Researcher: Which surface of the target does the binder cover?

Modeller: A patch of strands, the adjoining loops and an acidic helix on a YlxR domain-containing protein from Actinomycetes. All structures and binding effects here are predictions, not measurements.

Researcher: The target sequence is: MCVGCRQRAEITELVRVVAQKCDDTTGLVVDPAKTMPGRGAWLHARAECISVATRRRAFAAALRTPGLTADPEDLAEQLGVITH

The starting design, a 93-residue helical minibinder, is: SRIRRYIRELIEVYKSRRFRRLLREIDIQIYNRLRMLINKMKREPPSSIRPEAVRNTIRGLEKALREAKDPETRRRLKRMIEILKEILRALEQ

Backbone model:
Amino acid sequence: MCVGCRQRAEITELVRVVAQKCDDTTGLVVDPAKTMPGRGAWLHARAECISVATRRRAFAAALRTPGLTADPEDLAEQLGVITH
Amino acid sequence: SRIRRYIRELIEVYKSRRFRRLLREIDIQIYNRLRMLINKMKREPPSSIRPEAVRNTIRGLEKALREAKDPETRRRLKRMIEILKEILRALEQ
Repeated sequence: MCVGCRQRAEITELVRVVAQKCDDTTGLVVDPAKTMPGRGAWLHARAECISVATRRRAFAAALRTPGLTADPEDLAEQLGVITH
Repeated sequence: SRIRRYIRELIEVYKSRRFRRLLREIDIQIYNRLRMLINKMKREPPSSIRPEAVRNTIRGLEKALREAKDPETRRRLKRMIEILKEILRALEQ
């Protein structure tokens, strides 16, 4: 299920993201190969789903990582999504 | 302050979309480390930046530089390493 639009989708249609701790910082990391350990969240690689998920802070809830944020433009770029 | 100027300059070098894409292709872990440090520098005062995080980022960028082939990417990596070393010196004083 996409954390943006809340629609069911095939796993091949979604990109996995994880929370990763690096030194003293935890950040959202895109896992395109779907190989990184830990809890994942799933998202359509499209502008609407990115926008909804970031506005609603859906990643923090889905990844059980309070305070986790994502820059929607940075995430769109990582996913190869054109934003307006 | 001098450290704030270095941080602003680092962020400016990071703004290149081509640089970010090519770094990500070289090594996504190095890209993510740099990105998370940059984001922290944007949100928080310099006193919250840990010297260890800066050192680890420098090491990662030096590794990426050995692998980078694109001349502009190489120039930006060298510049970022220089700036980060100045930030590190300021933090350790």

Round 1 changes binder Arg50 to Pro and Ala53 to Arg. What happens?

Modeller: Loop residue Arg50 grazes target Asp24, and Ala53, in helix 4, rests against target Asp23. Predicted affinity falls sharply, and no reliable bound arrangement emerges. Proline may distort the loop, or arginine may crowd a tight spot despite its suitable charge.

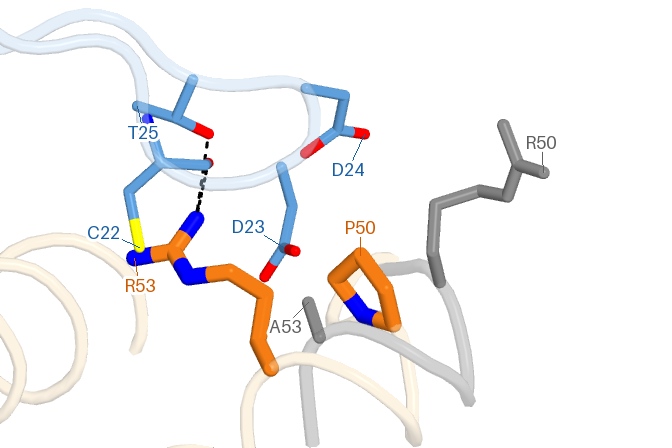
Binder Ala53 to Arg and Arg50 to Pro near target Asp23 and Asp24, with old side chains gray, new ones orange and target residues blue. Dashes in these pictures mark polar contacts in a single prediction; some don't hold up in repeat predictions, and the text doesn't count them.

Researcher: Round 2 changes Arg33 to Lys and Lys40 to Arg. What follows?

Modeller: These binder helix 3 residues form salt bridges with target Asp23 and Asp24, respectively, and Arg33 also lies against target Cys22. The variant is predicted to bind far worse, with no dependable placement. Charge is conserved, so reach or shape probably matters.

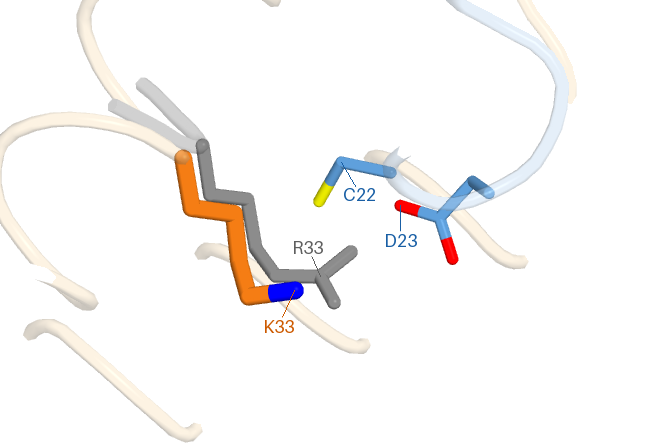
Binder Arg33 to Lys beside target Cys22 and Asp23.

Researcher: And round 3, Asn32 to His and Arg35 to His?

Modeller: In binder helix 3, Asn32 touches target Val29, while Arg35 pairs with target Asp74 and hydrogen-bonds to the target's Leu28 backbone. The pair is predicted to be neutral and is not kept. His32 still touches Val29; His35 rests on Asp74 and hydrogen-bonds to target Asp71. New contacts, including binder Arg24 with target Glu77, may offset the lost salt bridge.

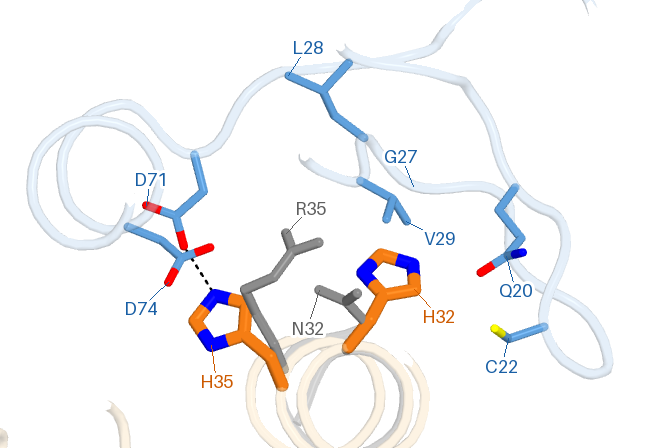
Binder Arg35 to His and Asn32 to His near target Val29, Asp71 and Asp74.

Researcher: Round 4 brings Arg17 to Trp and Ala53 to Gln.

Modeller: Binder Arg17, in helix 2, only brushes target Glu77, and Ala53 meets target Asp23. This is predicted to be strongly deleterious, leaving the docking uncertain. Lost positive charge or added bulk could be responsible.

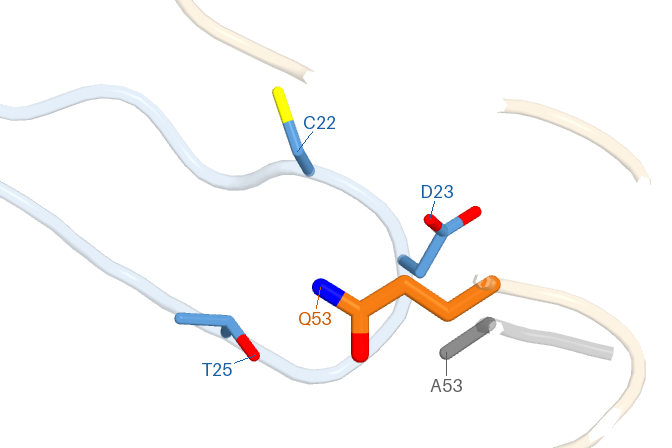
Binder Ala53 to Gln near target Cys22, Asp23 and Thr25.

Researcher: What about Tyr31 to Lys with Ala53 to Ile in round 5?

Modeller: Binder Tyr31, in helix 3, hydrogen-bonds to target Asp74 and leans on target Gln78; Ala53 sits against target Asp23. Predicted affinity falls steeply, and no convincing complex forms. Lysine may replace the aromatic ring poorly, and branched isoleucine may not fit.

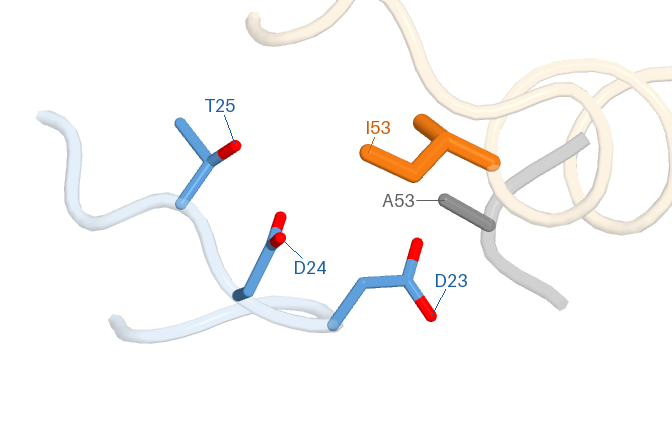
Binder Ala53 to Ile near target Asp23, Asp24 and Thr25.

Researcher: Round 6 changes Arg24 to Gln and Asn56 to Leu.

Modeller: Binder Arg24, in helix 2, touches target Gln78, and Asn56, in helix 4, hydrogen-bonds to target Asp23. The combination is predicted to be very harmful, with no settled binding mode. Leucine's side chain cannot make that bond, and glutamine removes a charge near the acidic helix; either may matter.

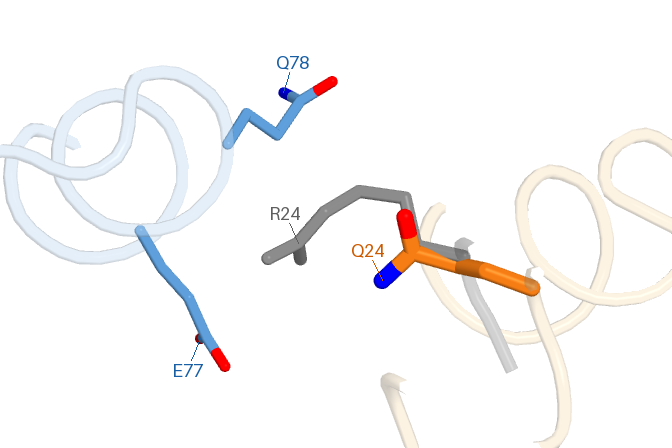
Binder Arg24 to Gln beside target Glu77 and Gln78.

Researcher: How does round 7 fare, with Arg20 to Tyr and Met36 to Gln?

Modeller: Binder Arg20, in helix 2, forms a salt bridge with target Glu77. Binder Met36, in helix 3, covers target Cys22, Thr25 and Gly27. The design is predicted to bind much worse and cannot be placed reliably. Plausibly it misses the charge pair, the nonpolar cover, or both.

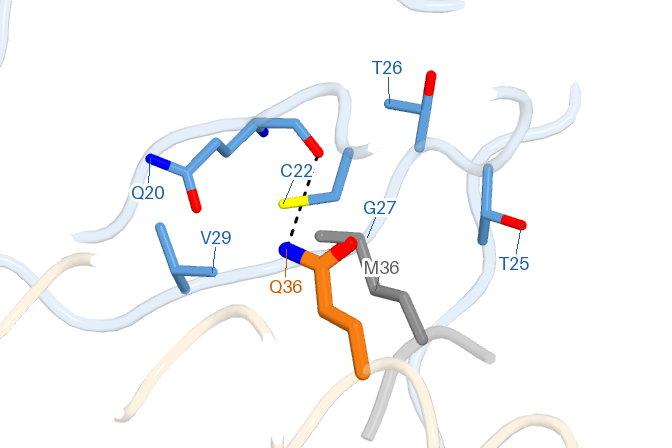
Binder Met36 to Gln near target Cys22, Thr25 and Gly27.

Researcher: Round 8 changes Arg18 to Glu and Arg50 to Lys.

Modeller: Binder Arg18, in helix 2, has no lasting target contact, and Arg50 skims target Asp24. Predicted affinity rises, and both changes enter the baseline. Neither new residue adds a contact. Elsewhere, binder Arg24 pairs with target Glu77 and binder Asn39 bonds to target Asp71, while binder Tyr31 leaves target Gln78. The effect seems indirect; local contacts do not explain it.

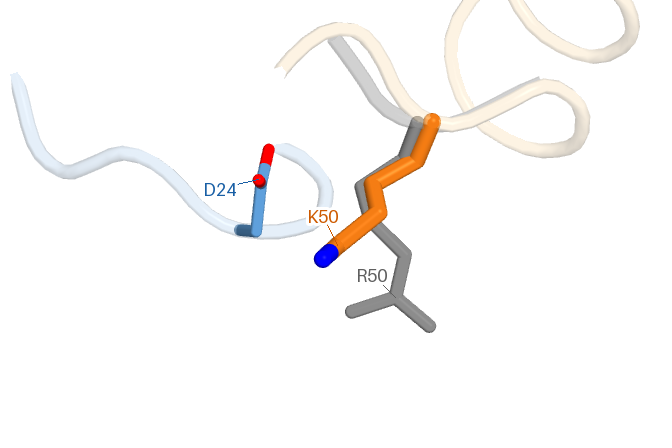
Binder Arg50 to Lys beside target Asp24.

Researcher: What of round 9, Arg35 to Leu and Ile87 to Leu?

Modeller: Binder Arg35 holds the target's Asp74 and Leu28 backbone; Ile87, in helix 5, makes no persistent target contact. Predicted affinity falls far below the new baseline, without a trustworthy complex. Lost polar bonds or disturbed packing within the binder could explain it.

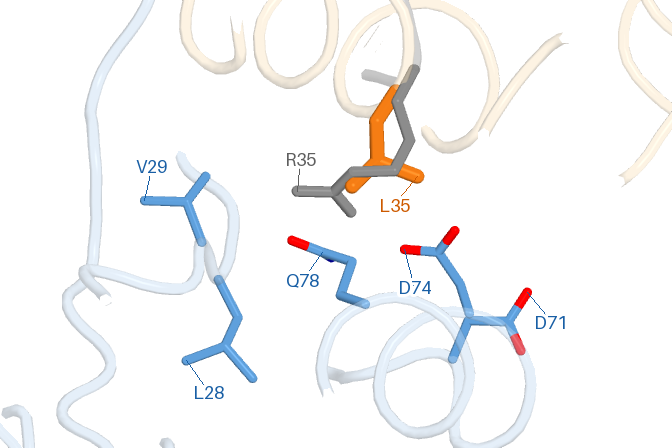
Binder Arg35 to Leu near target Leu28 and Asp74.

Researcher: Round 10 pairs Arg4 to Ala with Met36 to Ile.

Modeller: Binder Arg4, in helix 1, has no stable target partner, while Met36 touches target Cys22 and Gly27. The pair is predicted to be deleterious. Ile36 keeps those contacts and adds target Thr25, but binder Arg24 and Tyr31 lose contacts with the target helix, which may outweigh the gain.

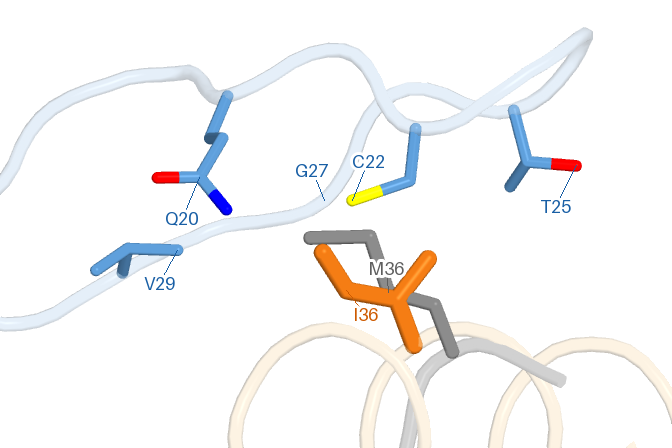
Binder Met36 to Ile near target Cys22, Thr25 and Gly27.

Researcher: And Gln29 to Val with Ala53 to Met, in round 11?

Modeller: Binder Gln29, in helix 3, lightly touches the target's Gln20 and Met36; Ala53 adjoins target Asp23. The variant is predicted to bind far worse, its position unresolved. Every larger residue tried at 53 accompanies a steep drop, suggesting limited room, though none comes alone.

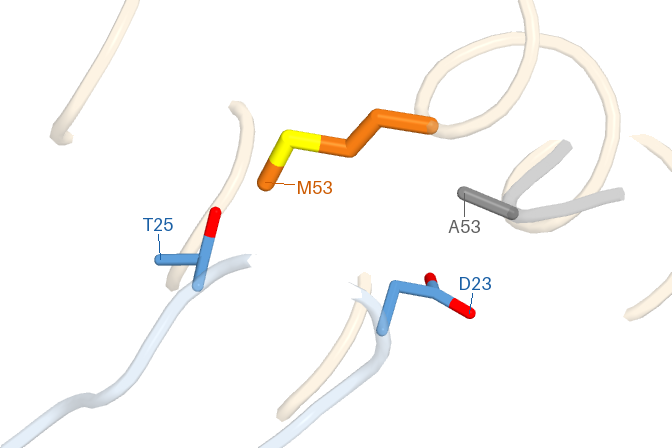
Binder Ala53 to Met beside target Asp23 and Thr25.

Researcher: Round 12 combines Arg35 to Leu and Met36 to Ile.

Modeller: Binder Arg35 engages target Leu28 and Asp74, and binder Met36 lies over target Cys22 and Gly27. Together the changes are predicted to be beneficial, and both join the baseline. Leu35 rests on Asp74, and Ile36 spreads across target Gln20, Cys22, Thr25, Gly27 and Val29. Binder Arg20 shifts its salt bridging from target Glu77 to Glu73 and Asp74.

Broader nonpolar packing, with Arg20 taking over at Asp74, may explain the gain. Each change appears earlier in a losing pair, so either they depend on each other or their earlier partners do the damage.

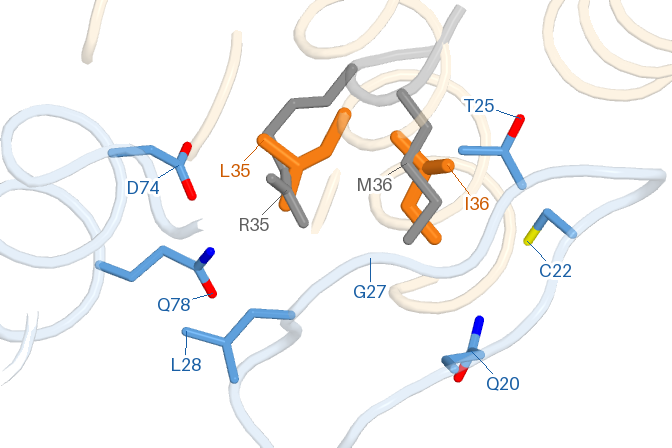
Binder Met36 to Ile and Arg35 to Leu near target Gln20, Cys22, Thr25 and Asp74.

Researcher: Round 13 changes Arg21 to Glu and Arg33 to Leu.

Modeller: Binder Arg21, in helix 2, grazes target Glu77; Arg33 contacts target Cys22 and Asp23. This is predicted to be severely harmful, with no credible docking. Leucine cannot form the Asp23 salt bridge, and glutamate may repel the acidic helix.

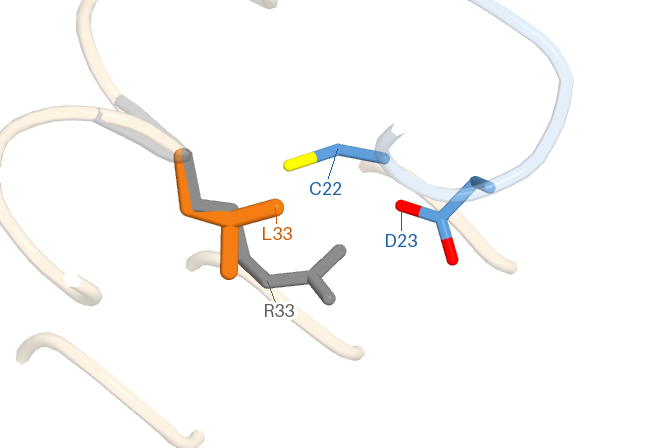
Binder Arg33 to Leu, overlaid on the earlier design's pose, beside target Cys22 and Asp23.

Researcher: What comes of Asn39 to Tyr and Asn56 to Arg in round 14?

Modeller: Binder Asn39, in helix 3, now scarcely reaches target Asp71, and Asn56 hydrogen-bonds to target Asp23. Predicted affinity falls heavily. Tyr39 meets target Thr25 and Thr69, and Arg56 pairs with Asp23, but binder Arg20, Arg24 and Leu35 lose contacts along the target helix. The larger side chains may nudge the binder out of position.

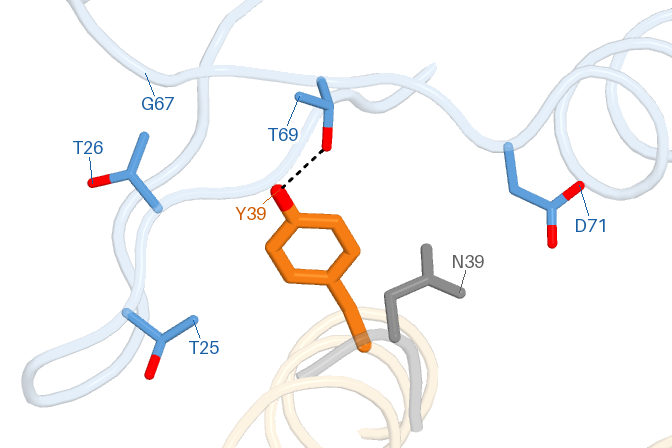
Binder Asn39 to Tyr near target Thr25, Thr69 and Asp71.

Researcher: Round 15 brings Arg20 to Lys and Leu35 to Arg.

Modeller: Binder Arg20 bridges target Glu73 and Asp74 and touches Glu77; Leu35 lies against Asp74. The design is predicted to bind much worse. Arg35 recovers its bonds to target Leu28 and Asp74, but Lys20 pairs only with Glu77, and binder Arg24 loses target Glu77 and Gln78. A local gain apparently disrupts the wider network.

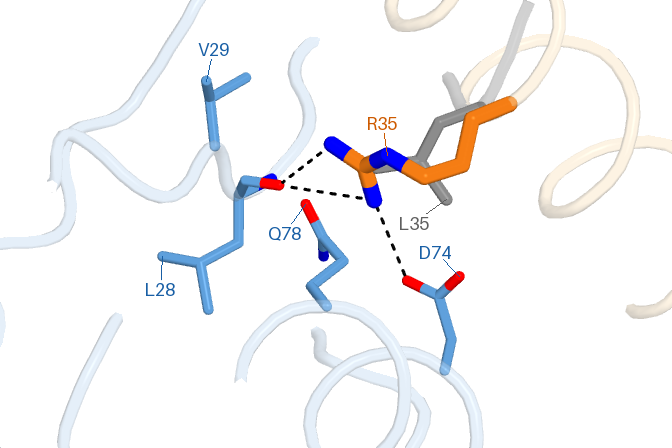
Binder Leu35 to Arg near target Leu28, Asp74 and Gln78.

Researcher: How about round 16, Arg33 to Phe and Arg43 to Leu?

Modeller: Binder Arg33 engages target Cys22 and Asp23, while Arg43, further along helix 3, hydrogen-bonds to the target's Thr69 and Ala70 backbone. The pair is predicted to be highly deleterious, and the complex is ill-defined. Neither nonpolar side chain can supply those polar bonds, a likely cause.

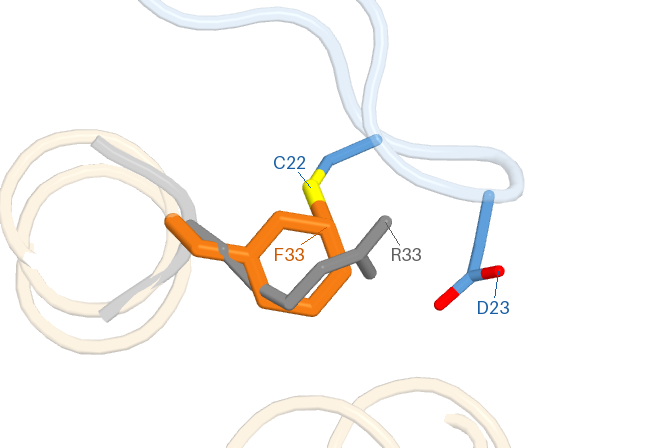
Binder Arg33 to Phe beside target Cys22 and Asp23.

Researcher: Round 17 changes Arg20 to Lys and Arg43 to Lys.

Modeller: Binder Arg20 spans target Glu73, Asp74 and Glu77, and Arg43 holds target Thr69 and Ala70. Predicted affinity falls. Lys20 pairs with Asp74 and Glu77 but misses Glu73, and Lys43 keeps only Thr69. Arginine's broader charged group probably links neighboring partners better.

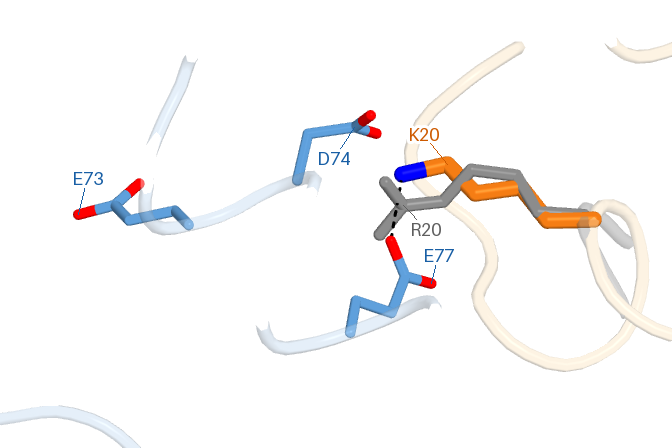
Binder Arg20 to Lys beside target Glu73, Asp74 and Glu77.

Researcher: And round 18, Arg17 to Lys with Leu35 to Arg?

Modeller: In the baseline, binder Arg17 pairs with target Glu73 and touches Glu77, while Leu35 meets target Asp74. This is predicted to be very harmful. Arg35 again bonds to target Leu28 and Asp74, but Lys17 merely brushes Glu77, and binder Arg20 trades Glu73 and Asp74 for Glu77. Arg35 may compete with Arg20 for Asp74, though its effect is not isolated.

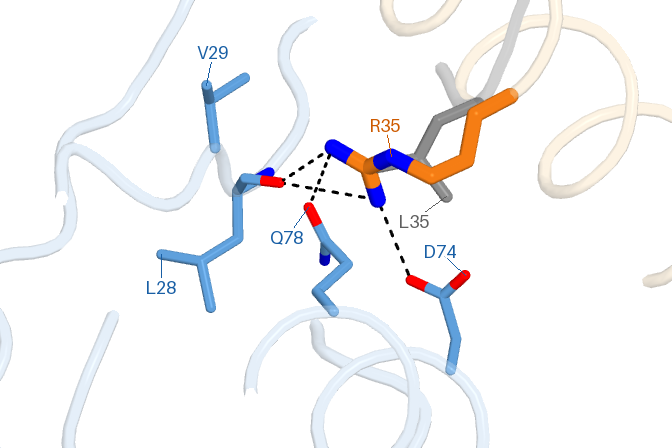
Binder Leu35 to Arg near target Leu28, Val29, Asp74 and Gln78.

Researcher: Which design is best overall?

Modeller: The round 12 design, carrying Arg18 to Glu, Arg35 to Leu, Met36 to Ile and Arg50 to Lys. It is predicted to bind far better than the start, with a confidently modelled interface.

Its sequence is: SRIRRYIRELIEVYKSREFRRLLREIDIQIYNRLLILINKMKREPPSSIKPEAVRNTIRGLEKALREAKDPETRRRLKRMIEILKEILRALEQ

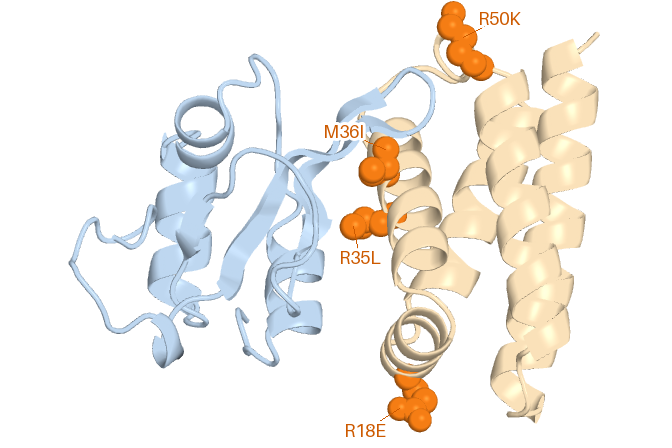
The final complex, with the target pale blue, the binder pale orange and side chains that differ from the start as orange spheres.

Researcher: So what does this target want from a binder?

Modeller: The predictions favor a nonpolar center flanked by positive charge. Centrally, binder Ile36 covers the target strands around Cys22 and Val29, with binder Leu35 alongside; these are favored as a pair. On one flank, binder Arg17, Arg20 and Arg24 share the target helix's Glu73, Asp74 and Glu77, while binder Tyr14 and Tyr31 hydrogen-bond to Asp74.

On the other, binder Arg33 and Lys40 pair with target Asp23 and Asp24, supported by the binder's small Ala53 and polar Asn56. Binder Lys42 and Arg43 hold the target loop from Thr69 to Asp71.

The predictions disfavor bulk at binder position 53, replacing Arg33 or Asn56, and treating lysine as interchangeable with interface arginines. Because the changes come in pairs, these preferences remain inferences. A new contact looks most promising when the surrounding network survives it.